Side-chain substitutions in a minibinder against a DUF86 domain-containing protein

An arginine on a loop stands out in the binding site of this DUF86 domain-containing protein from the Terrabacteria group, a positive charge on a surface rich in acidic and aliphatic side chains. All structures here are modeled, so every effect on binding is a prediction rather than a measurement.

Target sequence: MTSPETSPRLASIFDDIDDAADAGAELIGRGREAWDDDRLLRLAGEAVIGRIADAANRLPDSVKEVIPDVPWDDIRGIRILVDHIYHRIDYDELRETLDTDVPHLRERLRAWRSR

Starting binder, 72 residues: SSREIDEVLKEFFSKIRKAKNAEEAAEVAREMFELFLRRFSLESEDERRAYLYMQISSRRIIGRHERAAAAQ

Predicted complex (target, then binder):
């Protein structure tokens, strides 16, 4: 019967993730050839991942505990990638992250919000 | 050297991308972690950063396989 209440701050964090996921989907929608040929698209992909990681990092641990479907440790790892922990990124893996992991995260968050 | 690190990272991603399931991805990851630690002392920041990158990437790729299997 009860649904979790979403504070304005928490809603803003979820909206930030959702907006970044929209940008990620647009990058993927431009196709593999565009991704391979245009470094600006790859840089935009890095920025999308960074925004998602930053937003997720602002979520309280108490919230993360009630959404166990989301792989929070893996998202924290994305933050490390975005900080350019290593100076060369595998852009095939970054593209797969945008194509698969980001939509999965969005779907889990949306499902939780609608309960 | 930076070139040697890059070559090991390229081999890691090439092999783990070919894994067909989480178990194969985990096996590749274990083999590549062992190879990395045999070749590099982790004394340089680049070596430590590359190793962390491999660890994070392996967890994400393994998790991706696990989610795909659960969706069947």
């Amino acid at each position: 019967m009860t649904s979790p209440e979403t504070s304005p701050r928490l809603a803003s964090i979820f909206d930030d993730i959702d907006d970044a996921a929209d940008a990620g989907a647009e990058l993927i929608g431009r196709g593999r050839e565009a991704w391979d040929d245009d470094r600006l698209l790859r840089l935009a992909g890095e920025a999308v991942i960074g925004r998602i990681a930053d937003a997720a990092n602002r979520l309280p641990d108490s919230v993360k505990e009630v959404i166990p479907d989301v792989p929070w440790d893996d998202i924290r790892g994305i933050r490390i990638l975005v900080d350019h922990i290593y100076h060369r990124i595998d852009y095939d893996e970054l593209r797969e992250t945008l194509d698969t992991d980001v939509p999965h995260l969005r779907e889990r968050l949306r499902a939780w919000r609608s309960r | 050297s930076s070139r040697e690190i890059d070559e090991v990272l390229k081999e890691f991603f090439s092999k783990i991308r070919k894994a067909k399931n989480a178990e194969e991805a985990a096996e590749v990851a274990r083999e590549m972690f062992e190879l990395f630690l045999r070749r590099f002392s982790l004394e340089s920041e680049d070596e430590r950063r590359a190793y962390l990158y491999m660890q994070i990437s392996s967890r994400r790729i393994i998790g991706r396989h696990e989610r795909a299997a659960a969706a069947q």

The binder meets the target through helices 1 and 3. Helix 1 lies by the loop carrying target R88, while helix 3 reaches from target I80 and I85 to the acidic D74, E93 and D101. Each design alters the template, meaning the best binder so far, and is compared with it. Substitutions always refer to the binder.

1. What does R49S+R64F do in helix 3? It brings a large predicted loss. In the template, binder R49 hydrogen bonds to the backbone of target I85, and binder R64 forms salt bridges with target E93 and D101. Serine has little reach and phenylalanine has no charge, so either could be costly, but the variant has no reliable bound structure to inspect.

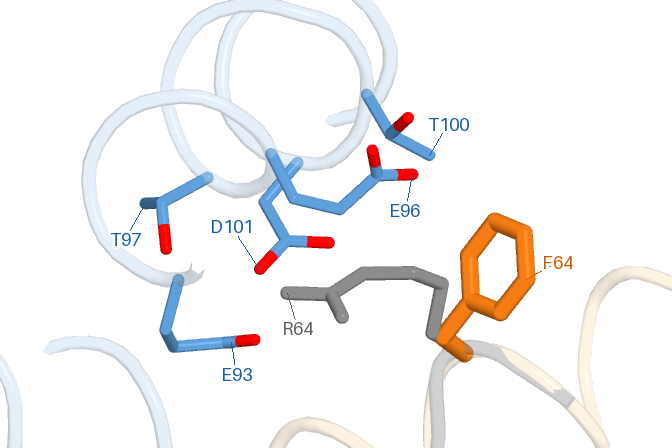
R64F is overlaid on the template's pose near target E93, T97 and D101, with the old side chain gray, the new one orange and target residues blue. Only one of the repeated predictions is pictured each time, with dashes for its possible hydrogen bonds; the text follows the consensus of the predictions, so the two can differ.

2. How does R17N+R60F fare? Computed binding goes up, and this design becomes the template. Binder position 17, in helix 1, gives up its salt bridge to target D90. In helix 3, F60 trades arginine's polar bonds with target E93, T97 and D101 for packing against target P71, D74, I78 and D101. Helix 1 also shifts its contacts from target Y86 toward R88. A ring plausibly suits the nonpolar proline and isoleucine, though neither substitution is tested alone.

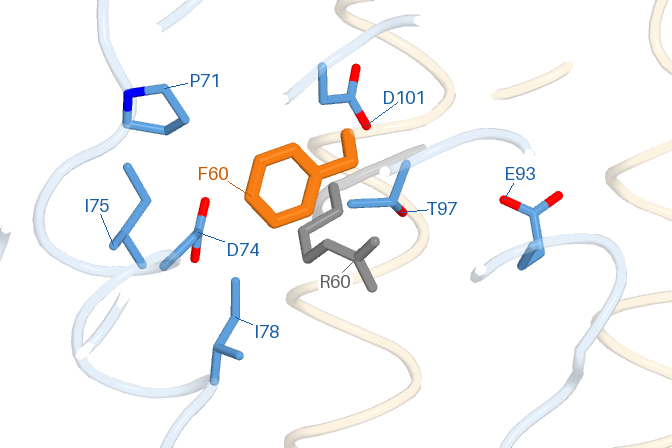
R60F is shown among target P71, D74, I78, E93, T97 and D101.

3. Does R49Y+I56F help or hurt? The predicted effect is negative. Binder Y49 rests against target H84, as arginine does in the template, and binder F56 touches the same target D74, G77 and L81 as isoleucine. The rings may fit less comfortably along helix 3, but the unchanged partners do not explain the result.

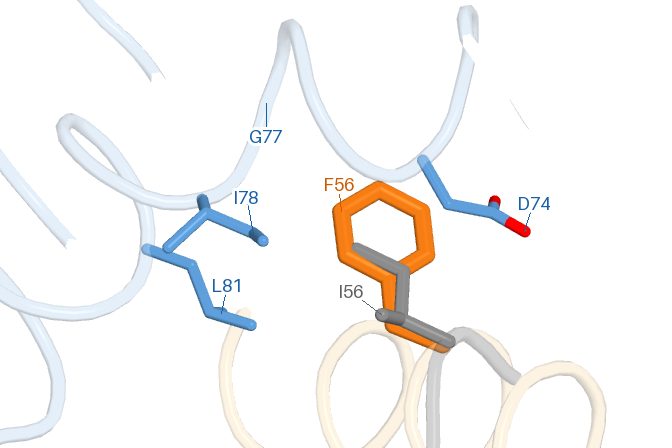
I56F appears beside target D74, G77, I78 and L81.

4. What follows from I56L+F60Y? Computed binding goes down sharply, and the binder can no longer be placed with confidence. Leucine moves the branch point of a side chain that lies over target G77, while tyrosine adds a hydroxyl to the ring beside target P71 and I78. At least one of these spots seems sensitive to small changes in shape or polarity.

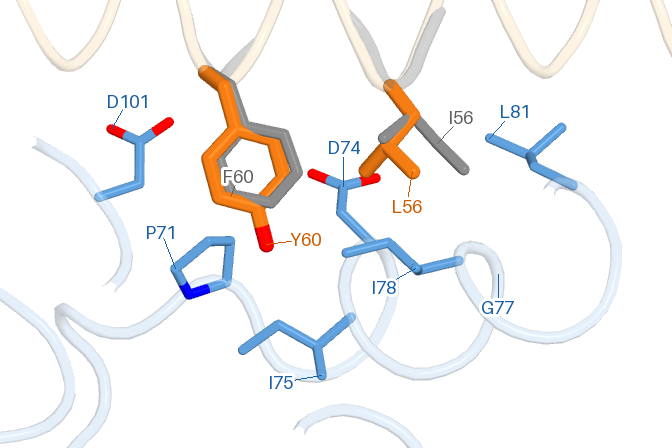
I56L+F60Y is laid onto the template's pose beside target P71, D74, G77, I78 and L81.

5. Where does D46K+R64F leave the binder? It is expected to be a much weaker binder, with no dependable bound arrangement. In the template, binder D46 pairs with target R88, and binder R64 with target E93 and D101. Lysine would bring a like charge toward the target arginine, and phenylalanine cannot pair with the acids. Either mismatch could account for the loss.

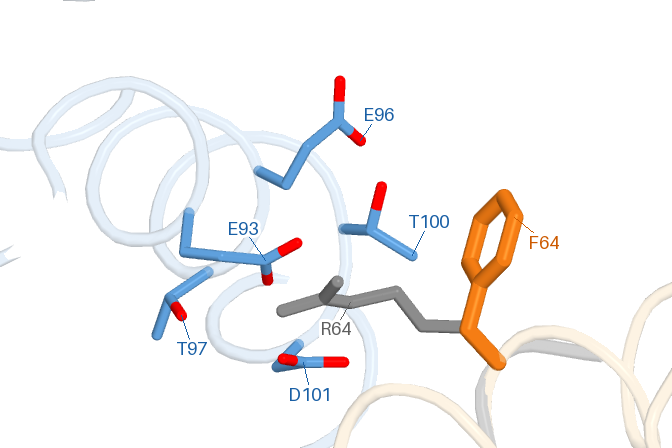
R64F is superimposed on the template's pose with target E93, E96, T97, T100 and D101.

6. What is the effect of F60H alone? The predicted loss is large, and the binder's placement becomes uncertain. Histidine keeps a flat ring but is smaller and more polar than phenylalanine. This suggests that the patch around target P71 and I78 needs hydrophobic surface, and that an aromatic ring is not sufficient in itself.

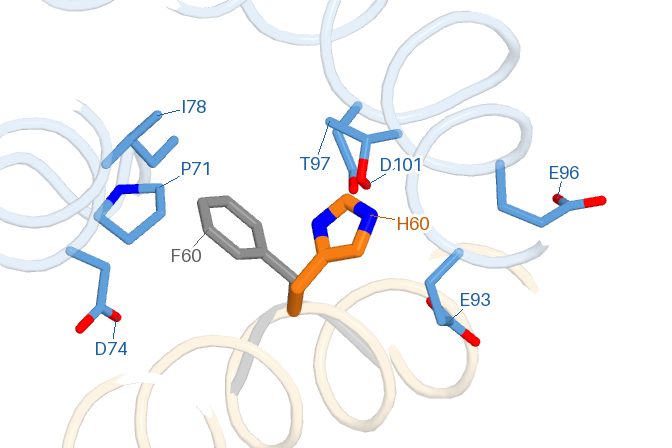
F60H is set on the template's pose near target P71, D74, I78 and D101.

7. How does the interface respond to R59L? The predicted effect is strongly negative. Binder R59, in helix 3, lies against target D74 and forms a salt bridge with it. Leucine can offer packing but no charge, so the missing ion pair is a likely cause, although the variant's modeled position is too doubtful to confirm this.

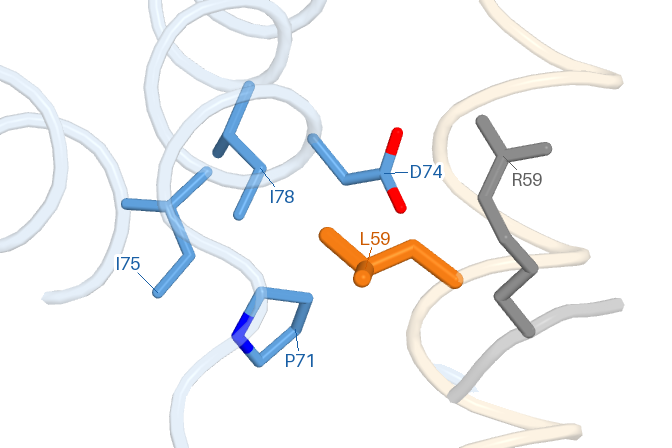
R59L is drawn with target P71, D74, I75 and I78.

8. What happens with R64K? Computed binding goes far down, and no convincing complex emerges. Binder R64 bridges target E93 and D101, lies against target E96 and hydrogen bonds to target T97. Lysine keeps the charge, but its amine probably cannot serve these partners together as arginine's broad, flat guanidinium group does.

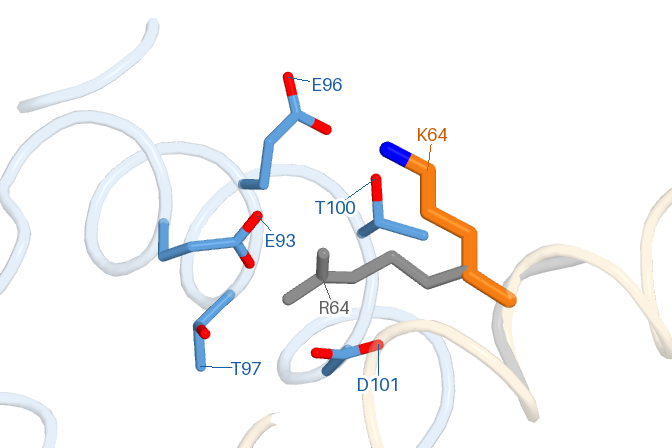
R64K is overlaid on the template's pose among target E93, E96, T97, T100 and D101.

9. What does R49V do by itself? It yields a predicted gain and joins the template. Where binder R49 touches only target H84, valine nestles against both H84 and I85 of the target. A compact nonpolar side chain appears to match the ring and aliphatic surface here better than a long, charged one.

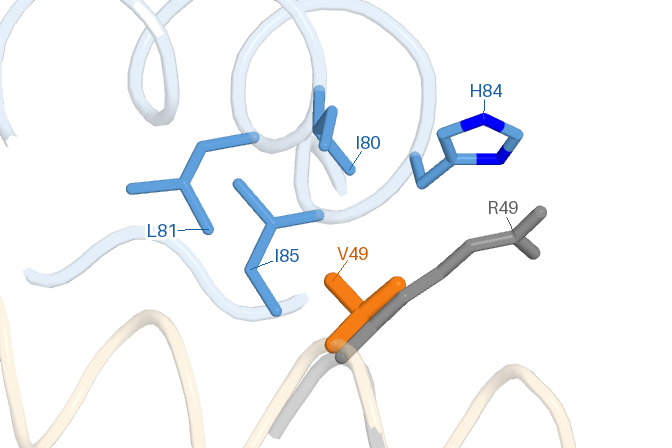
R49V is shown with target I80, L81, H84 and I85.

10. How does L9K+R64H compare with the template? A much weaker binder is expected, and its position on the target is unresolved. Binder L9, in helix 1, leans on target R88, which might repel a lysine. Histidine at binder position 64 is short and mostly neutral, so it is unlikely to sustain the salt bridges to target E93 and D101. The two effects cannot be separated.

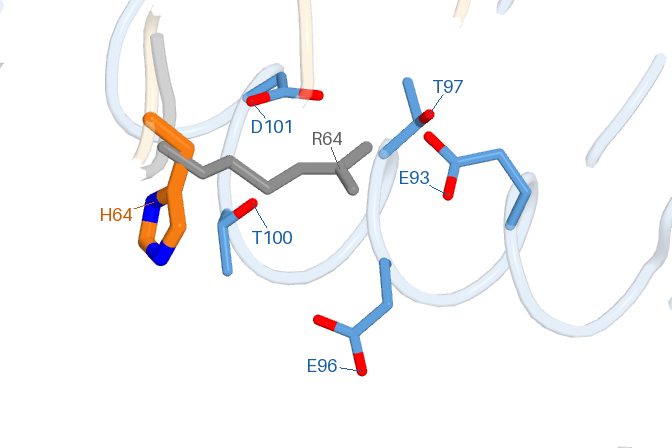
R64H is placed on the template's pose beside target E93, E96, T97, T100 and D101.

11. What comes of S2E+D6S, near the start of helix 1? The result is a predicted loss. In the template, binder S2 hydrogen bonds to target R88, and binder D6 forms a salt bridge with it. The new E2 bonds to target H87 instead, while S6 only grazes the arginine. A looser hold on target R88 is the likely explanation.

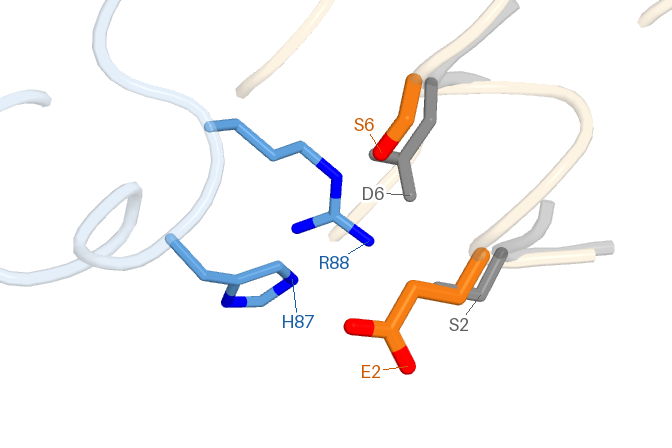
S2E+D6S appears alongside target H87 and R88.

12. Does D6Y+I56S raise or lower computed binding? It goes down steeply, leaving no trustworthy model of the complex. Tyrosine removes a negative charge that pairs with target R88, and serine removes most of the hydrocarbon that covers target G77 and L81. Both helices are altered, and either could be responsible.

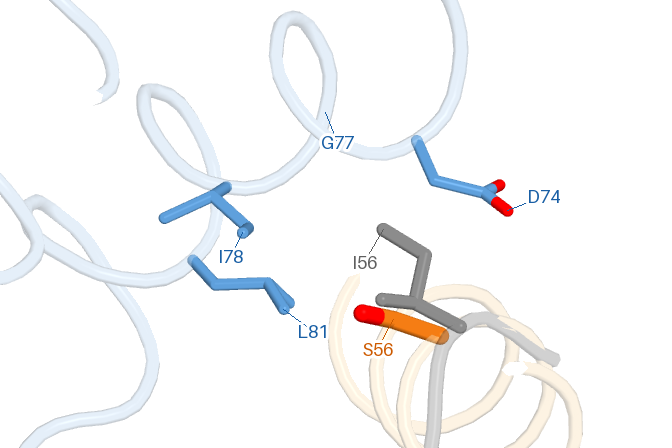
I56S is laid onto the template's pose near target D74, G77, I78 and L81.

13. How does L52R+F60R turn out? The predicted effect is negative. Binder position 52 exchanges its packing against target I80 and L81 for a hydrogen bond to the backbone of target D73. Binder R60 regains salt bridges to target E93 and D101 but leaves target P71 and I78. Other contacts lapse too, including the pairing of binder D46 with target R88. The added polar bonds apparently do not repay what is lost.

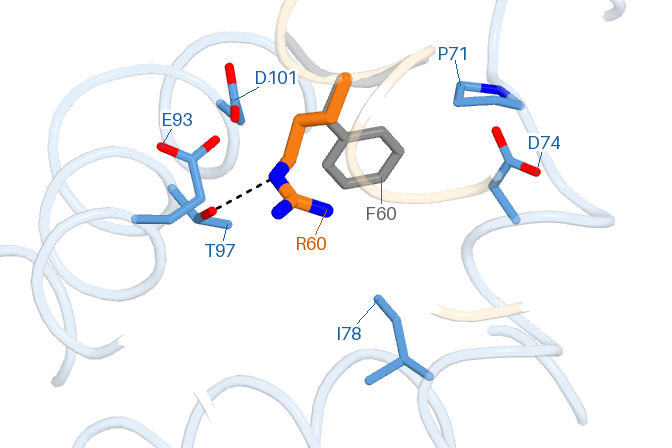
F60R is drawn among target P71, D74, I78, E93, T97 and D101.

14. What does F13W do in helix 1? A large predicted loss follows. Binder F13 sits against target D90 and E93, where tryptophan's larger ring system may not fit. That remains an inference, since the variant settles into no clear binding position.

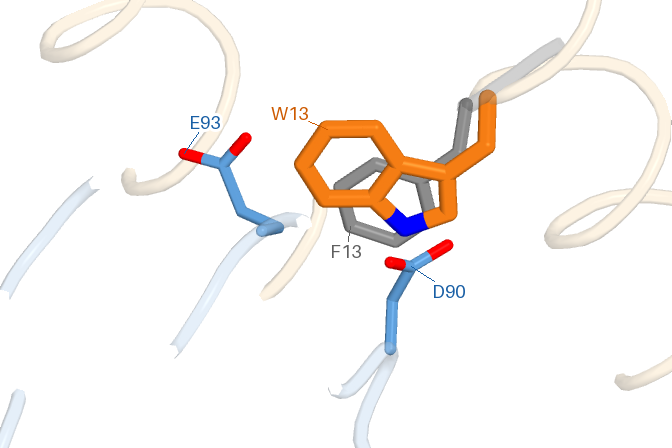
F13W is superimposed on the template's pose next to target D90 and E93.

15. What is the outcome of I5Y+F60K? This design is expected to be a far weaker binder. Binder Y5 stays against target R88 and adds a hydrogen bond to it, but binder S2 loses one, and binder R3 comes close to that same positive charge. Binder K60 bonds to target E93 and T97, abandoning target P71 and I78. Both repulsion and lost nonpolar packing may contribute.

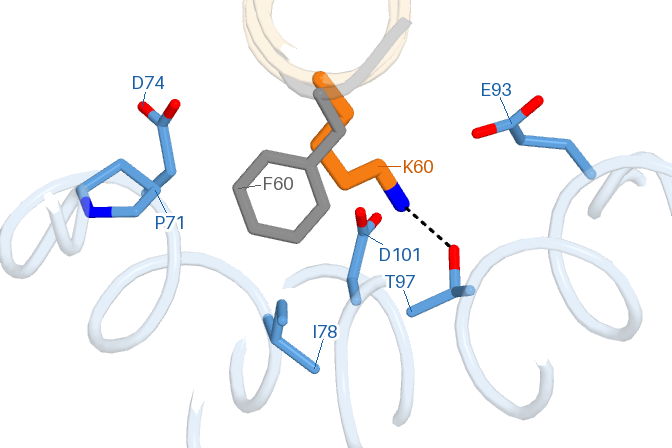
F60K is shown near target P71, D74, I78, E93, T97 and D101.

16. What do the helix 1 substitutions L9I+N17R bring? The predicted effect is positive, and both pass into the template. Binder I9 only brushes target R88, where leucine makes fuller contact. Binder R17 restores the salt bridge to target D90, whereas asparagine merely skims target E93. That ion pair is a plausible source of the gain, though no design isolates it.

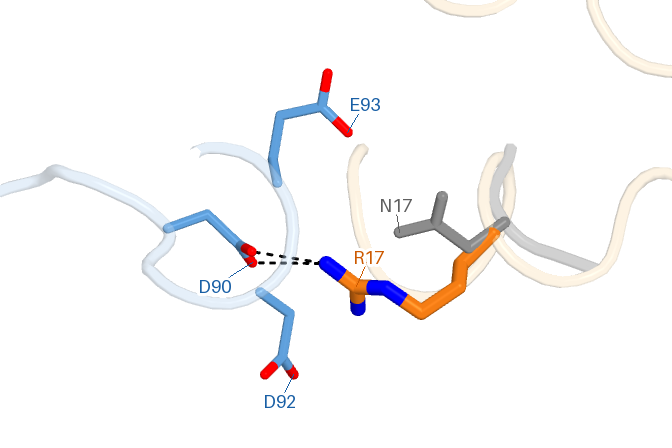
N17R appears with target D90, D92 and E93.

17. How does E45D+R59P perform? Computed binding goes down by a wide margin. Binder E45 makes only glancing contact with target H84, and the shorter aspartate finds no lasting partner. Binder P59 still touches target D74 but cannot form the salt bridge, and proline may also distort helix 3. The result agrees with R59L, which removes the same charge.

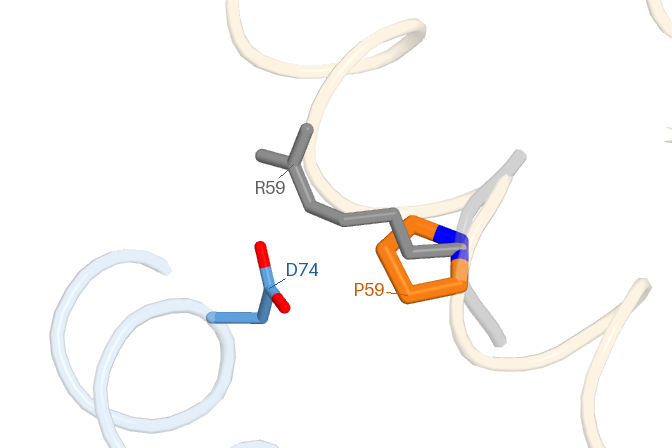
R59P is drawn beside target D74.

18. What does D46F do on its own? It causes a large predicted loss. Phenylalanine lies against target R88 in place of aspartate's salt bridge. The same arginine also loses its hydrogen bond to the backbone of binder S2 and its contact with binder I5. The aspartate in helix 3 may therefore hold target R88 where helix 1 can engage it.

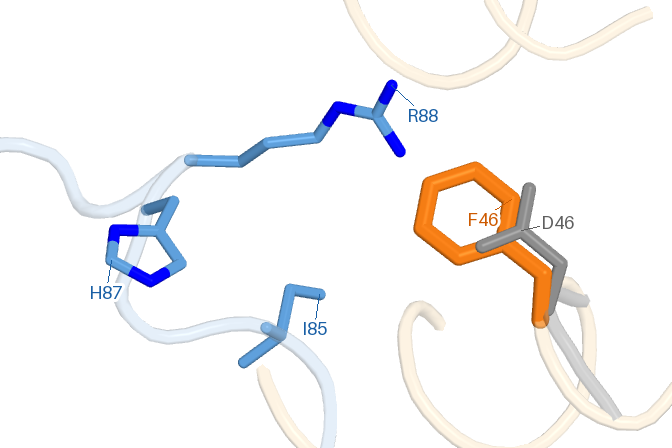
D46F is shown with target I85, H87 and R88.

The best binder overall is design 16, which is expected to bind far more strongly than the start and has a confidently modeled interface. Because position 17 returns to arginine, its net substitutions are L9I+R49V+R60F.

Final binder: SSREIDEVIKEFFSKIRKAKNAEEAAEVAREMFELFLRRFSLESEDERVAYLYMQISSRFIIGRHERAAAAQ

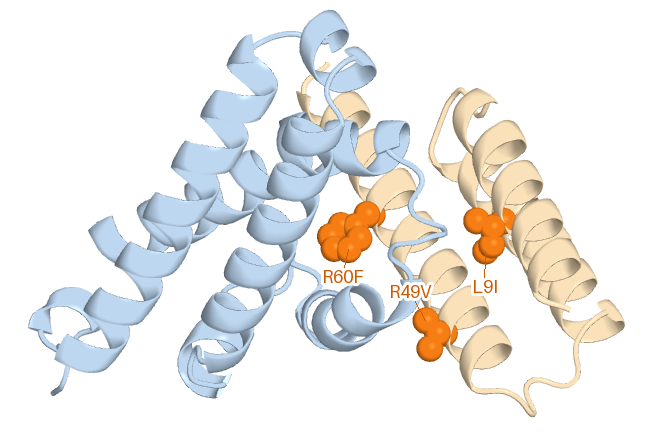
The whole final complex is shown with the target pale blue, the binder pale orange and the side chains that differ from the start as orange spheres.

The predictions favor a hydrophobic strip along binder helix 3, with phenylalanine at 60 against target P71 and I78 and a compact valine at 49 against target H84 and I85. Between them, binder L52 and I56 cover target G77, I80 and L81, though the evidence for these two comes only from paired substitutions. Binder Y53, I61 and R67 also make contact but are never varied.

Around that strip, the predictions favor matched charges. Binder R64 serves target E93 and D101, binder R59 meets target D74, and binder D46 holds target R88. Paired substitutions lend weaker support to binder S2 and D6 around target R88, and to binder R17 opposite target D90. The models argue against removing these charges, using lysine for arginine at 64, putting a polar or charged side chain at 60, or enlarging binder F13 to tryptophan.